Mutating a minibinder against a transcriptional regulator from a Desulfurococcaceae archaeon

Target sequence: MSSVLELGYRYIIPSLRRRLVEILHEELKLGKIEIARKLGISPSAVSRYLNSERGAILDVSRVSPAVEEALRKLAEAVARGDLDHYAVEGELLRIALRAAASRSLCGYHSKYFGVDPARCGICSRLFSYLL

Starting binder: MSSSSSSSPEAIRKLREAYRAIEDARSFEELERTAEEFVSKFIEEGFSKEAFLKLLFMIGLMVRLLEERNDDPEVADRIKKRAFEMEREIMENQ

In silico complex, binder last:
Amino acid sequence: MSSVLELGYRYIIPSLRRRLVEILHEELKLGKIEIARKLGISPSAVSRYLNSERGAILDVSRVSPAVEEALRKLAEAVARGDLDHYAVEGELLRIALRAAASRSLCGYHSKYFGVDPARCGICSRLFSYLL
Amino acid sequence: MSSSSSSSPEAIRKLREAYRAIEDARSFEELERTAEEFVSKFIEEGFSKEAFLKLLFMIGLMVRLLEERNDDPEVADRIKKRAFEMEREIMENQ
Repeated sequence: MSSVLELGYRYIIPSLRRRLVEILHEELKLGKIEIARKLGISPSAVSRYLNSERGAILDVSRVSPAVEEALRKLAEAVARGDLDHYAVEGELLRIALRAAASRSLCGYHSKYFGVDPARCGICSRLFSYLL
Repeated sequence: MSSSSSSSPEAIRKLREAYRAIEDARSFEELERTAEEFVSKFIEEGFSKEAFLKLLFMIGLMVRLLEERNDDPEVADRIKKRAFEMEREIMENQ
């Protein structure tokens, strides 16, 4: 179904969290319980992300190098203990808006926001303005 | 009537205000109040369907973040249902 709530709720945020959890666990070597505490989510949610039971349908960081870079910077800040979980959520919102502004997501601009793909740059500029 | 233009300076300014308020929400109650306030303002000001969809997109992002933080499934389910009802009403009224 073409709900914009569904796009953000079901696909974008879970994709970002899955990649963030992967970086924290696989590359920065944080344990699952520590990740859960730092992100403010349950250990079972962390396990579901690591097992690709959540956030695997859309892989935003794969199609947007800028999103991947932002997630890596966020992961490093989380691992250092620089951010409480509210601040992590704020950074994820900013990354999601940057993803929505990305030209690599032009198909989603057309499908969910009714923007002609030929005019994707206009929609990308609008989301960038919100940042 | 559907508008093909959602890039009006007023819509952009209001979406920016909504983003900042949504980012600052620390609880489901704050998010719910913020969402209702901005939806009401967008209806009063006659903003386009596209502007509403962007507002709802931002709300959906935050609903997901707060839902995974909250252990109370009834509260999460209530807010999620309310957000989808708002989307349906907005789409049916335009």

All structures and outcomes here are computed predictions, and none has been measured in the lab.

The first design combines S7Y and E67K and scores below the starting binder, which remains the current lead. Binder position 7 is in a loop, with no lasting target contact as serine or tyrosine. Glu67, on binder helix 3, hydrogen bonds to target Tyr9. Lysine still lies against that ring but loses the bond, probably because it cannot accept one from the hydroxyl.

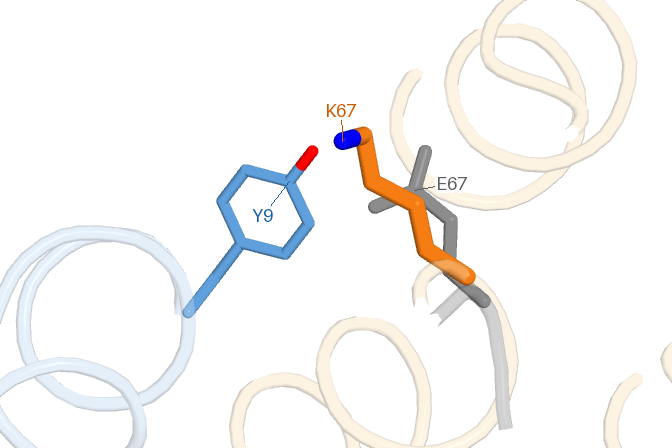
E67K beside target Tyr9, with the old side chain in gray, the new one in orange and target residues in blue. Throughout, dashed lines are the polar contacts of just the one model drawn; the text counts only contacts that most of the models share.

R26L with L61A is predicted to destabilize the complex substantially. Binder loop residue 26 touches target Tyr86 either way. On helix 3, though, the binder's Leu61 fills a hydrophobic patch formed by target Gly8, Ile12, Ile13, Leu93, Ala96 and Leu97, and alanine reaches only Ile13. The lost packing is the likelier cause.

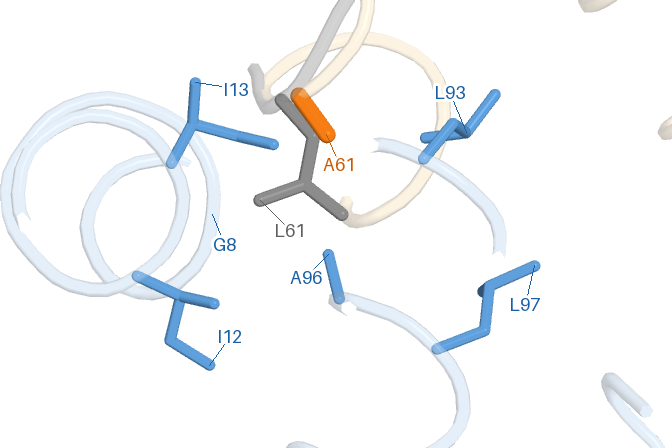
L61A among target Gly8, Ile12, Ile13, Leu93, Ala96 and Leu97.

Pairing E50Q with E68Y scores far below the current lead, and the binder can no longer be placed reliably. Both mutations are on helix 3. Binder Glu50 has no regular target partner, whereas Glu68 forms salt bridges with target Arg17 and Arg54 and a hydrogen bond with target Tyr49. A bulky, neutral tyrosine would be a poor match for that positive site.

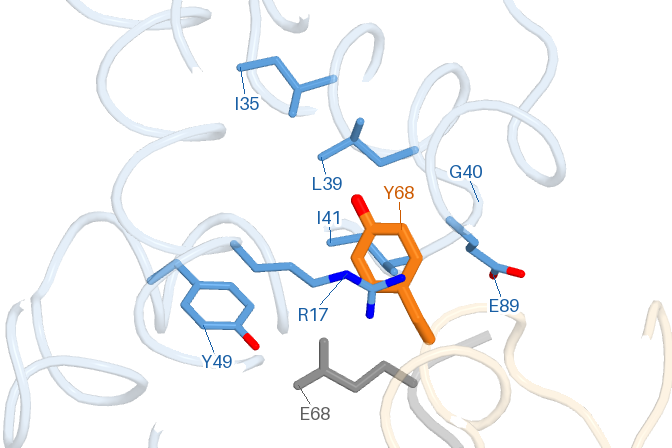
E68Y laid onto the earlier pose, near target Arg17, Ile41 and Tyr49.

L65T plus R69S also scores far lower, leaving the binding mode uncertain. In the current lead, Leu65 on helix 3 nestles against target Ile13, Glu89, Leu92 and Leu93. A turn along, binder Arg69 rests on target His85 and Tyr86 and pairs with Glu89. Shorter, polar replacements would give up both hydrophobic burial and a charge pair, and either loss could matter.

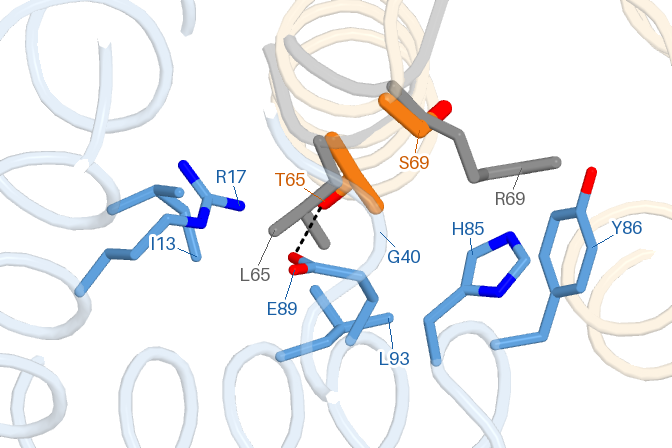
L65T and R69S with target Ile13, His85, Tyr86, Glu89 and Leu93.

With L66V and E68R, the complex is predicted to be much less stable, and no dependable pose emerges. Binder Leu66 only grazes target Glu89, so it has little contact to lose. Reversing the charge at 68 would set an arginine against target Arg17 and Arg54, plausibly turning attraction into repulsion.

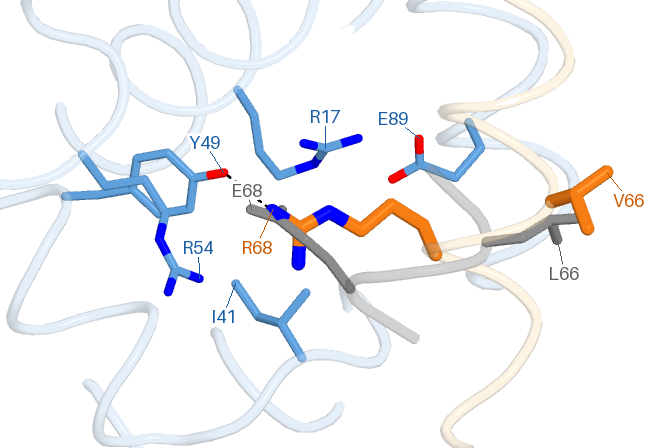
E68R and L66V near target Arg17, Tyr49, Arg54 and Glu89.

The design carrying E67L and E68Y falls far below the current lead, again without a trustworthy pose. It removes neighboring binder carboxylates, one bonded to target Tyr9 and the other to target Arg17, Tyr49 and Arg54. E68Y has now fared badly with different partners, which strengthens the suspicion that position 68 needs an acid.

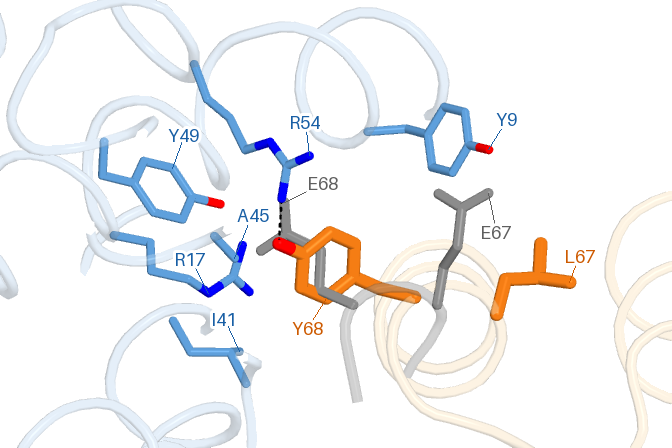
E68Y and E67L near target Tyr9, Arg17, Tyr49 and Arg54.

E23D together with R64L is predicted to destabilize the complex severely, and the docking becomes uncertain. Glu23, on binder helix 1, touches target Leu93 and forms a salt bridge with target Arg94. Arg64, on helix 3, stretches across target Tyr9, Ile13 and Pro14 and hydrogen bonds to the Tyr9 backbone. Leucine would relieve a like-charge approach to target Arg54, but its side chain lacks arginine's reach and cannot donate that bond.

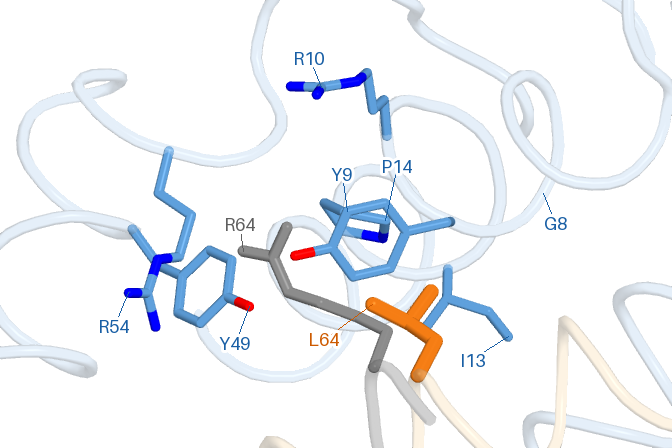
R64L near target Tyr9, Ile13, Pro14 and Arg54.

Combining M58G and L65F scores far below the current lead. Binder Met58, on helix 3, only brushes target Leu97 and Leu130, and glycine loses even that while probably weakening the helix. Phe65 keeps none of leucine's contacts, suggesting that the ring fits poorly. The pose shifts, separating binder Phe57 from target Ile12 and binder Glu68 from target Arg17.

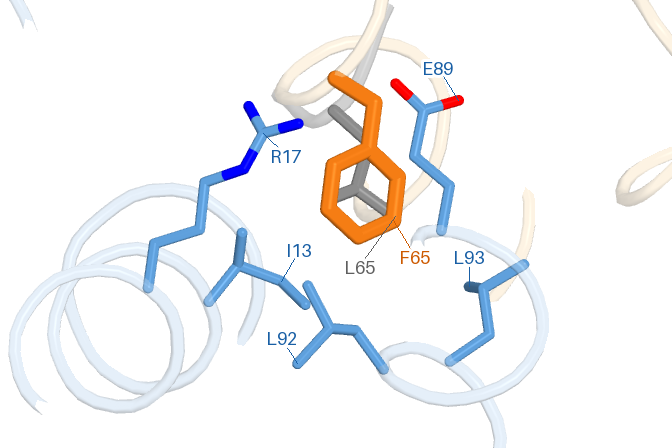
L65F with target Ile13, Arg17, Glu89, Leu92 and Leu93.

For E23Y and R64Y, the prediction is a large destabilization with no settled placement. Tyrosine at binder position 23 cannot form the salt bridge to target Arg94. At 64, a rigid ring may be unable to follow arginine's path over target Tyr9, Ile13 and Pro14. The two effects cannot be separated here.

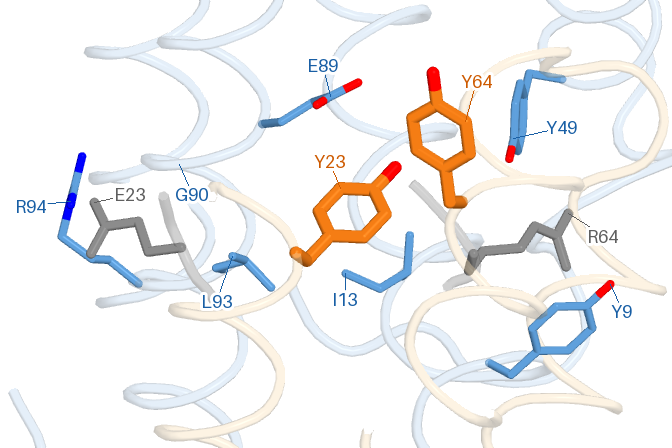
R64Y and E23Y laid onto the earlier pose, near target Tyr9, Ile13, Leu93 and Arg94.

R26P with L56T scores much lower than the current lead. Proline drops the binder loop's contact with target Tyr86 and restricts the backbone. On helix 3, Leu56 only skims target Val4 and Leu5, while threonine actually sits against Leu5. These modest contact changes hardly explain so large a drop, so altered loop shape or threonine's weak helix preference may contribute.

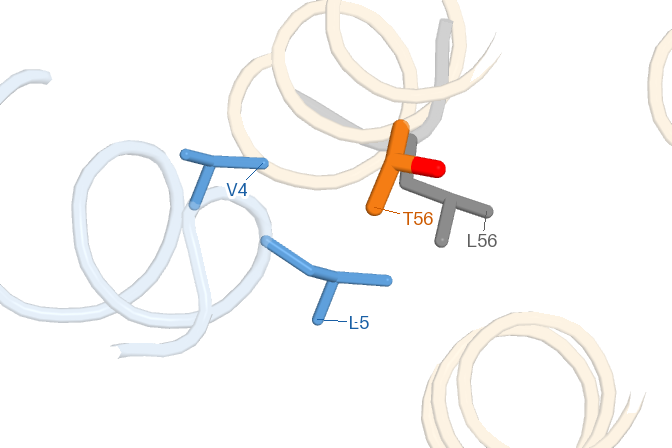
L56T beside target Val4 and Leu5.

A design with R26I and F57M lands far below the current lead and has no reliable pose. Phe57, on binder helix 3, covers a broad nonpolar surface made of target Val4, Leu7, Gly8, Ile12, Leu97, Ala100 and Phe127. A slim, flexible methionine probably fills it less well. However, every replacement of binder Arg26 has also accompanied a large drop, so the ring cannot take all the blame.

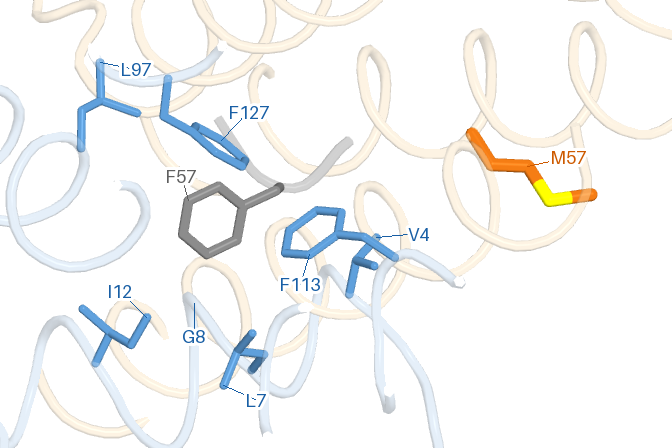
F57M laid onto the earlier pose, among target Val4, Leu7, Gly8, Ile12, Leu97 and Phe127.

E23D and L65W are predicted to destabilize the complex heavily, with the binder's position left unresolved. Aspartate at binder position 23 keeps the charge but may fall short of target Arg94. Tryptophan is much larger than the leucine seated between target Ile13, Leu92 and Leu93, and the earlier phenylalanine result also suggests little tolerance for a ring at 65.

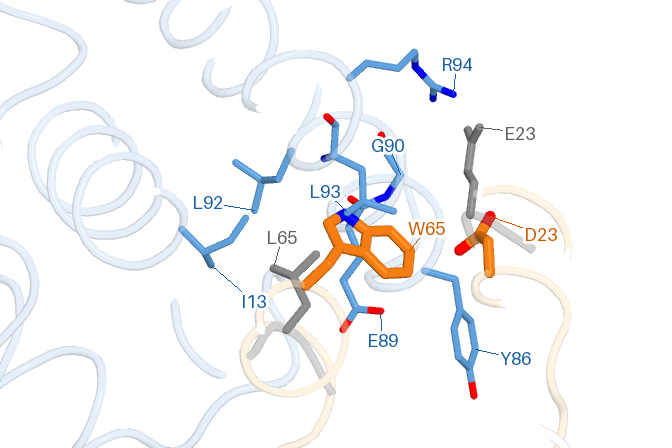
L65W and E23D with target Ile13, Leu92, Leu93 and Arg94.

S6Q plus R16P scores below the current lead. Neither binder position holds a persistent target contact before or after, and binder Glu50 even gains one with target Leu126, so the contacts do not explain the drop. Proline may disturb helix 1, since it has no backbone NH to donate.

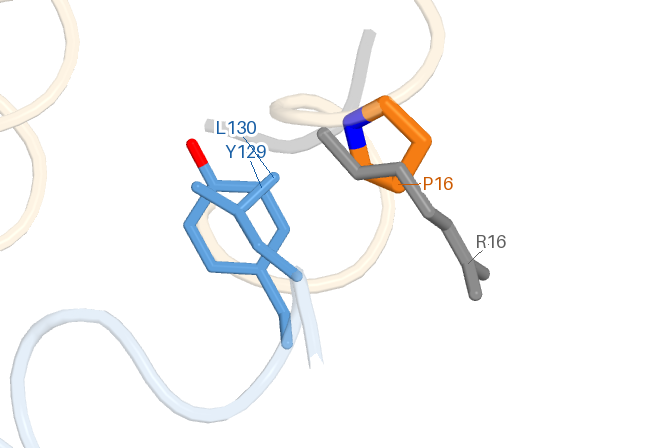
R16P with target Tyr129 and Leu130.

Mutating helix 4 with A83Y and E87I is predicted to destabilize the complex. Binder Ala83 sits against target Leu5, while Glu87 hydrogen bonds to target Ser3 and the Val4 backbone. The binder adopts a different pose in which neither new residue engages the target. Crowding by tyrosine and loss of the carboxylate are both plausible causes.

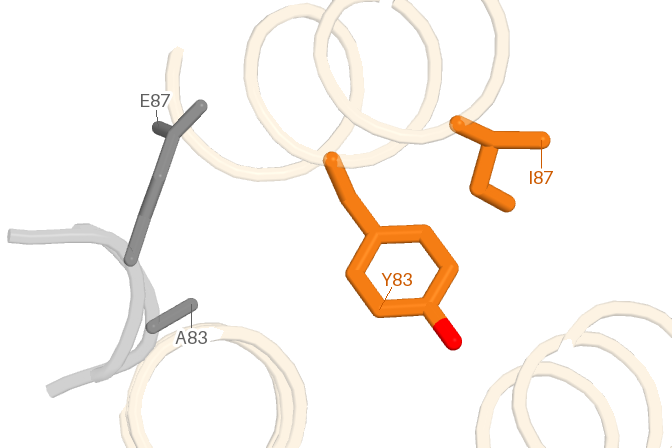
E87I and A83Y, with the old binder laid onto the new pose and no target residue near enough to draw.

The L65G and L66M design scores below the current lead. Glycine gives up the binder's packing against target Ile13, Leu92 and Leu93, and Met66 finds no stable partner. Binder Glu68 also loses its salt bridge to target Arg17, although new contacts form with target Leu5, Leu126 and Tyr129. The drop is smaller than with threonine or the aromatics at 65, so a gap may be easier to accommodate than a misfit, though the accompanying mutations differ.

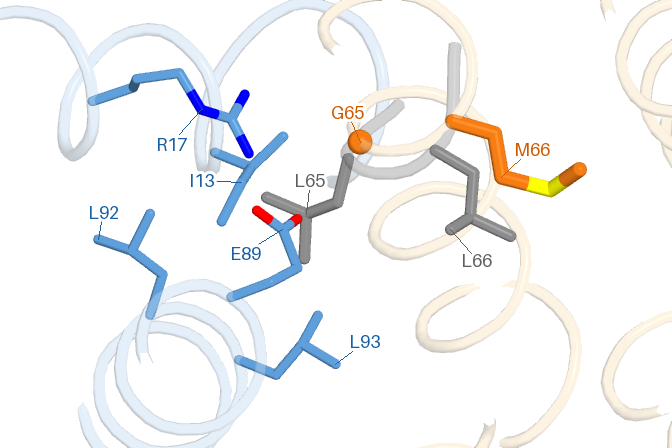
L65G and L66M near target Ile13, Arg17, Glu89, Leu92 and Leu93.

M62K with E68D is predicted to stabilize the complex, and both carry forward into the new current lead. Binder residue 62, on helix 3, makes only glancing contact with target Glu89 before and after, though lysine offers a complementary charge. Asp68 keeps the bonds to target Arg17, Arg54 and Tyr49 and adds contact with target Ile41. The shorter acid may let the helix settle closer: the binder's Leu65 backbone now bonds to target Arg17, its Arg69 reaches target Gly40, and its Met58 packs against target Leu130.

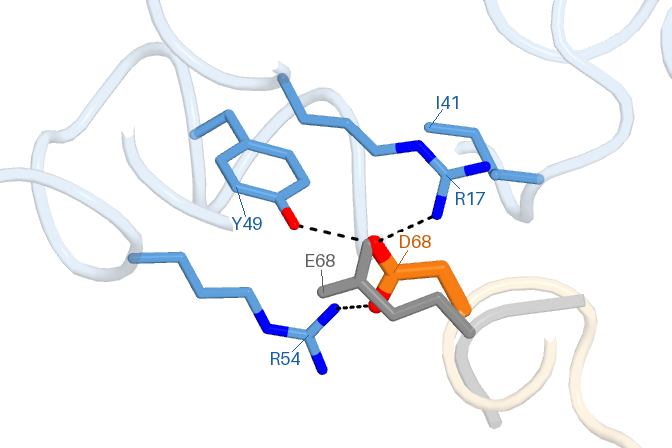
E68D with target Arg17, Ile41, Tyr49 and Arg54.

L53I and L56G score below this new current lead. On binder helix 3, Ile53 trades a faint contact with target Leu126 for packing against target Val4, and position 56 remains marginal to target Leu5. Farther along, binder Met58 loses target Leu130 and binder Leu65 loses target Leu93. Glycine and a beta-branched residue may loosen the helix that presents these side chains.

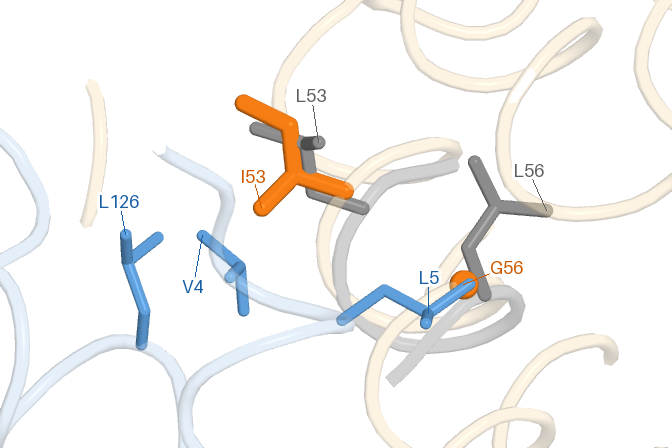
L53I and L56G near target Val4, Leu5 and Leu126.

E23D paired with G60I scores above the current lead and replaces it, so both mutations are kept. Binder Gly60, on helix 3, scarcely meets target Tyr9, whereas isoleucine packs against both Tyr9 and Leu5. Asp23 still touches target Leu93 but gives up Gly90 and the Arg94 salt bridge, and binder Leu61 loses target Ala96. Filling the space at 60 is the likely source of the gain. Since E23D is tolerated here, its earlier large drops probably owe more to R64L and L65W.

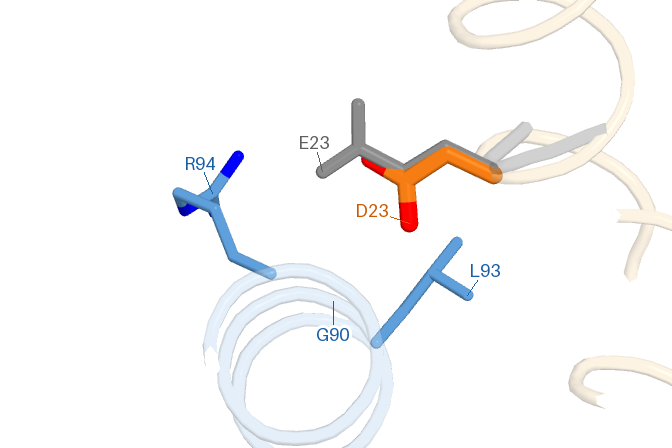
E23D with target Gly90, Leu93 and Arg94.

S7F with M58I scores about level with the current lead, and neither is kept. Phe7 gives the binder's loop a new contact with target Tyr129, but binder Ile12 loses its own contact with that residue. Binder Ile58 retains target Leu97 and lets go of Leu130. The gains and losses may simply cancel.

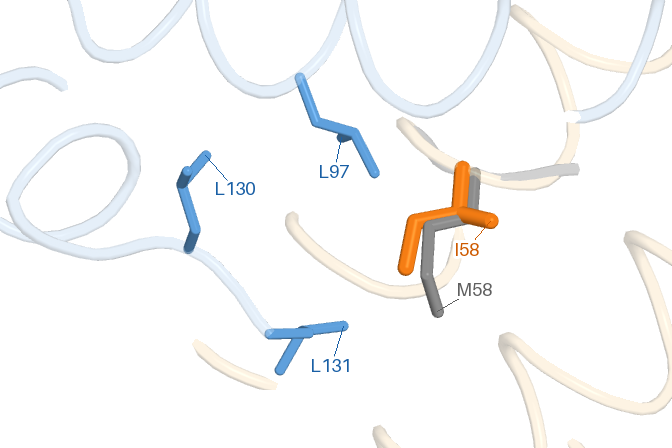
M58I near target Leu97, Leu130 and Leu131.

The best design overall carries E23D, G60I, M62K and E68D. It scores far above the starting binder, and its interface is predicted with confidence.

Final binder: MSSSSSSSPEAIRKLREAYRAIDDARSFEELERTAEEFVSKFIEEGFSKEAFLKLLFMIILKVRLLEDRNDDPEVADRIKKRAFEMEREIMENQ

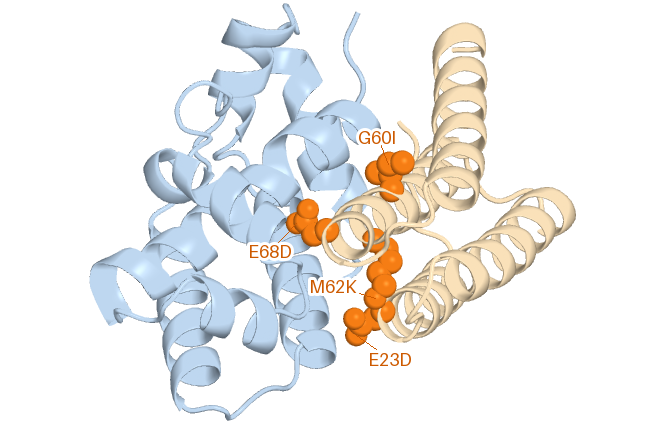
The whole final complex, with the target in pale blue, the binder in pale orange and side chains that differ from the start as orange spheres.

For this target, the predictions favor a hydrophobic face on binder helix 3: phenylalanine at 57 against target Val4, Leu97 and Phe127, isoleucine at 60 over target Leu5 and Tyr9, and leucines at 61 and 65 against target Ile13 and Leu93. Around that face, they favor a short acid at binder position 68 for target Arg17 and Tyr49, arginine at 64 along target Tyr9 and Pro14, and arginine at 69 for target Glu89. Glutamates at binder positions 67 and 87 supply hydrogen bonds to target Tyr9 and Ser3. Binder Arg26, against target Tyr86, looks worth keeping, while the salt bridge from position 23 appears dispensable.

The changes to avoid are shrinking binder residues 61 or 65, putting aromatics at 64, 65 or 68, reversing the charge at 67 or 68, and introducing proline or glycine into the helices. Because every design changes two residues at once, each of these preferences is an inference from paired mutations.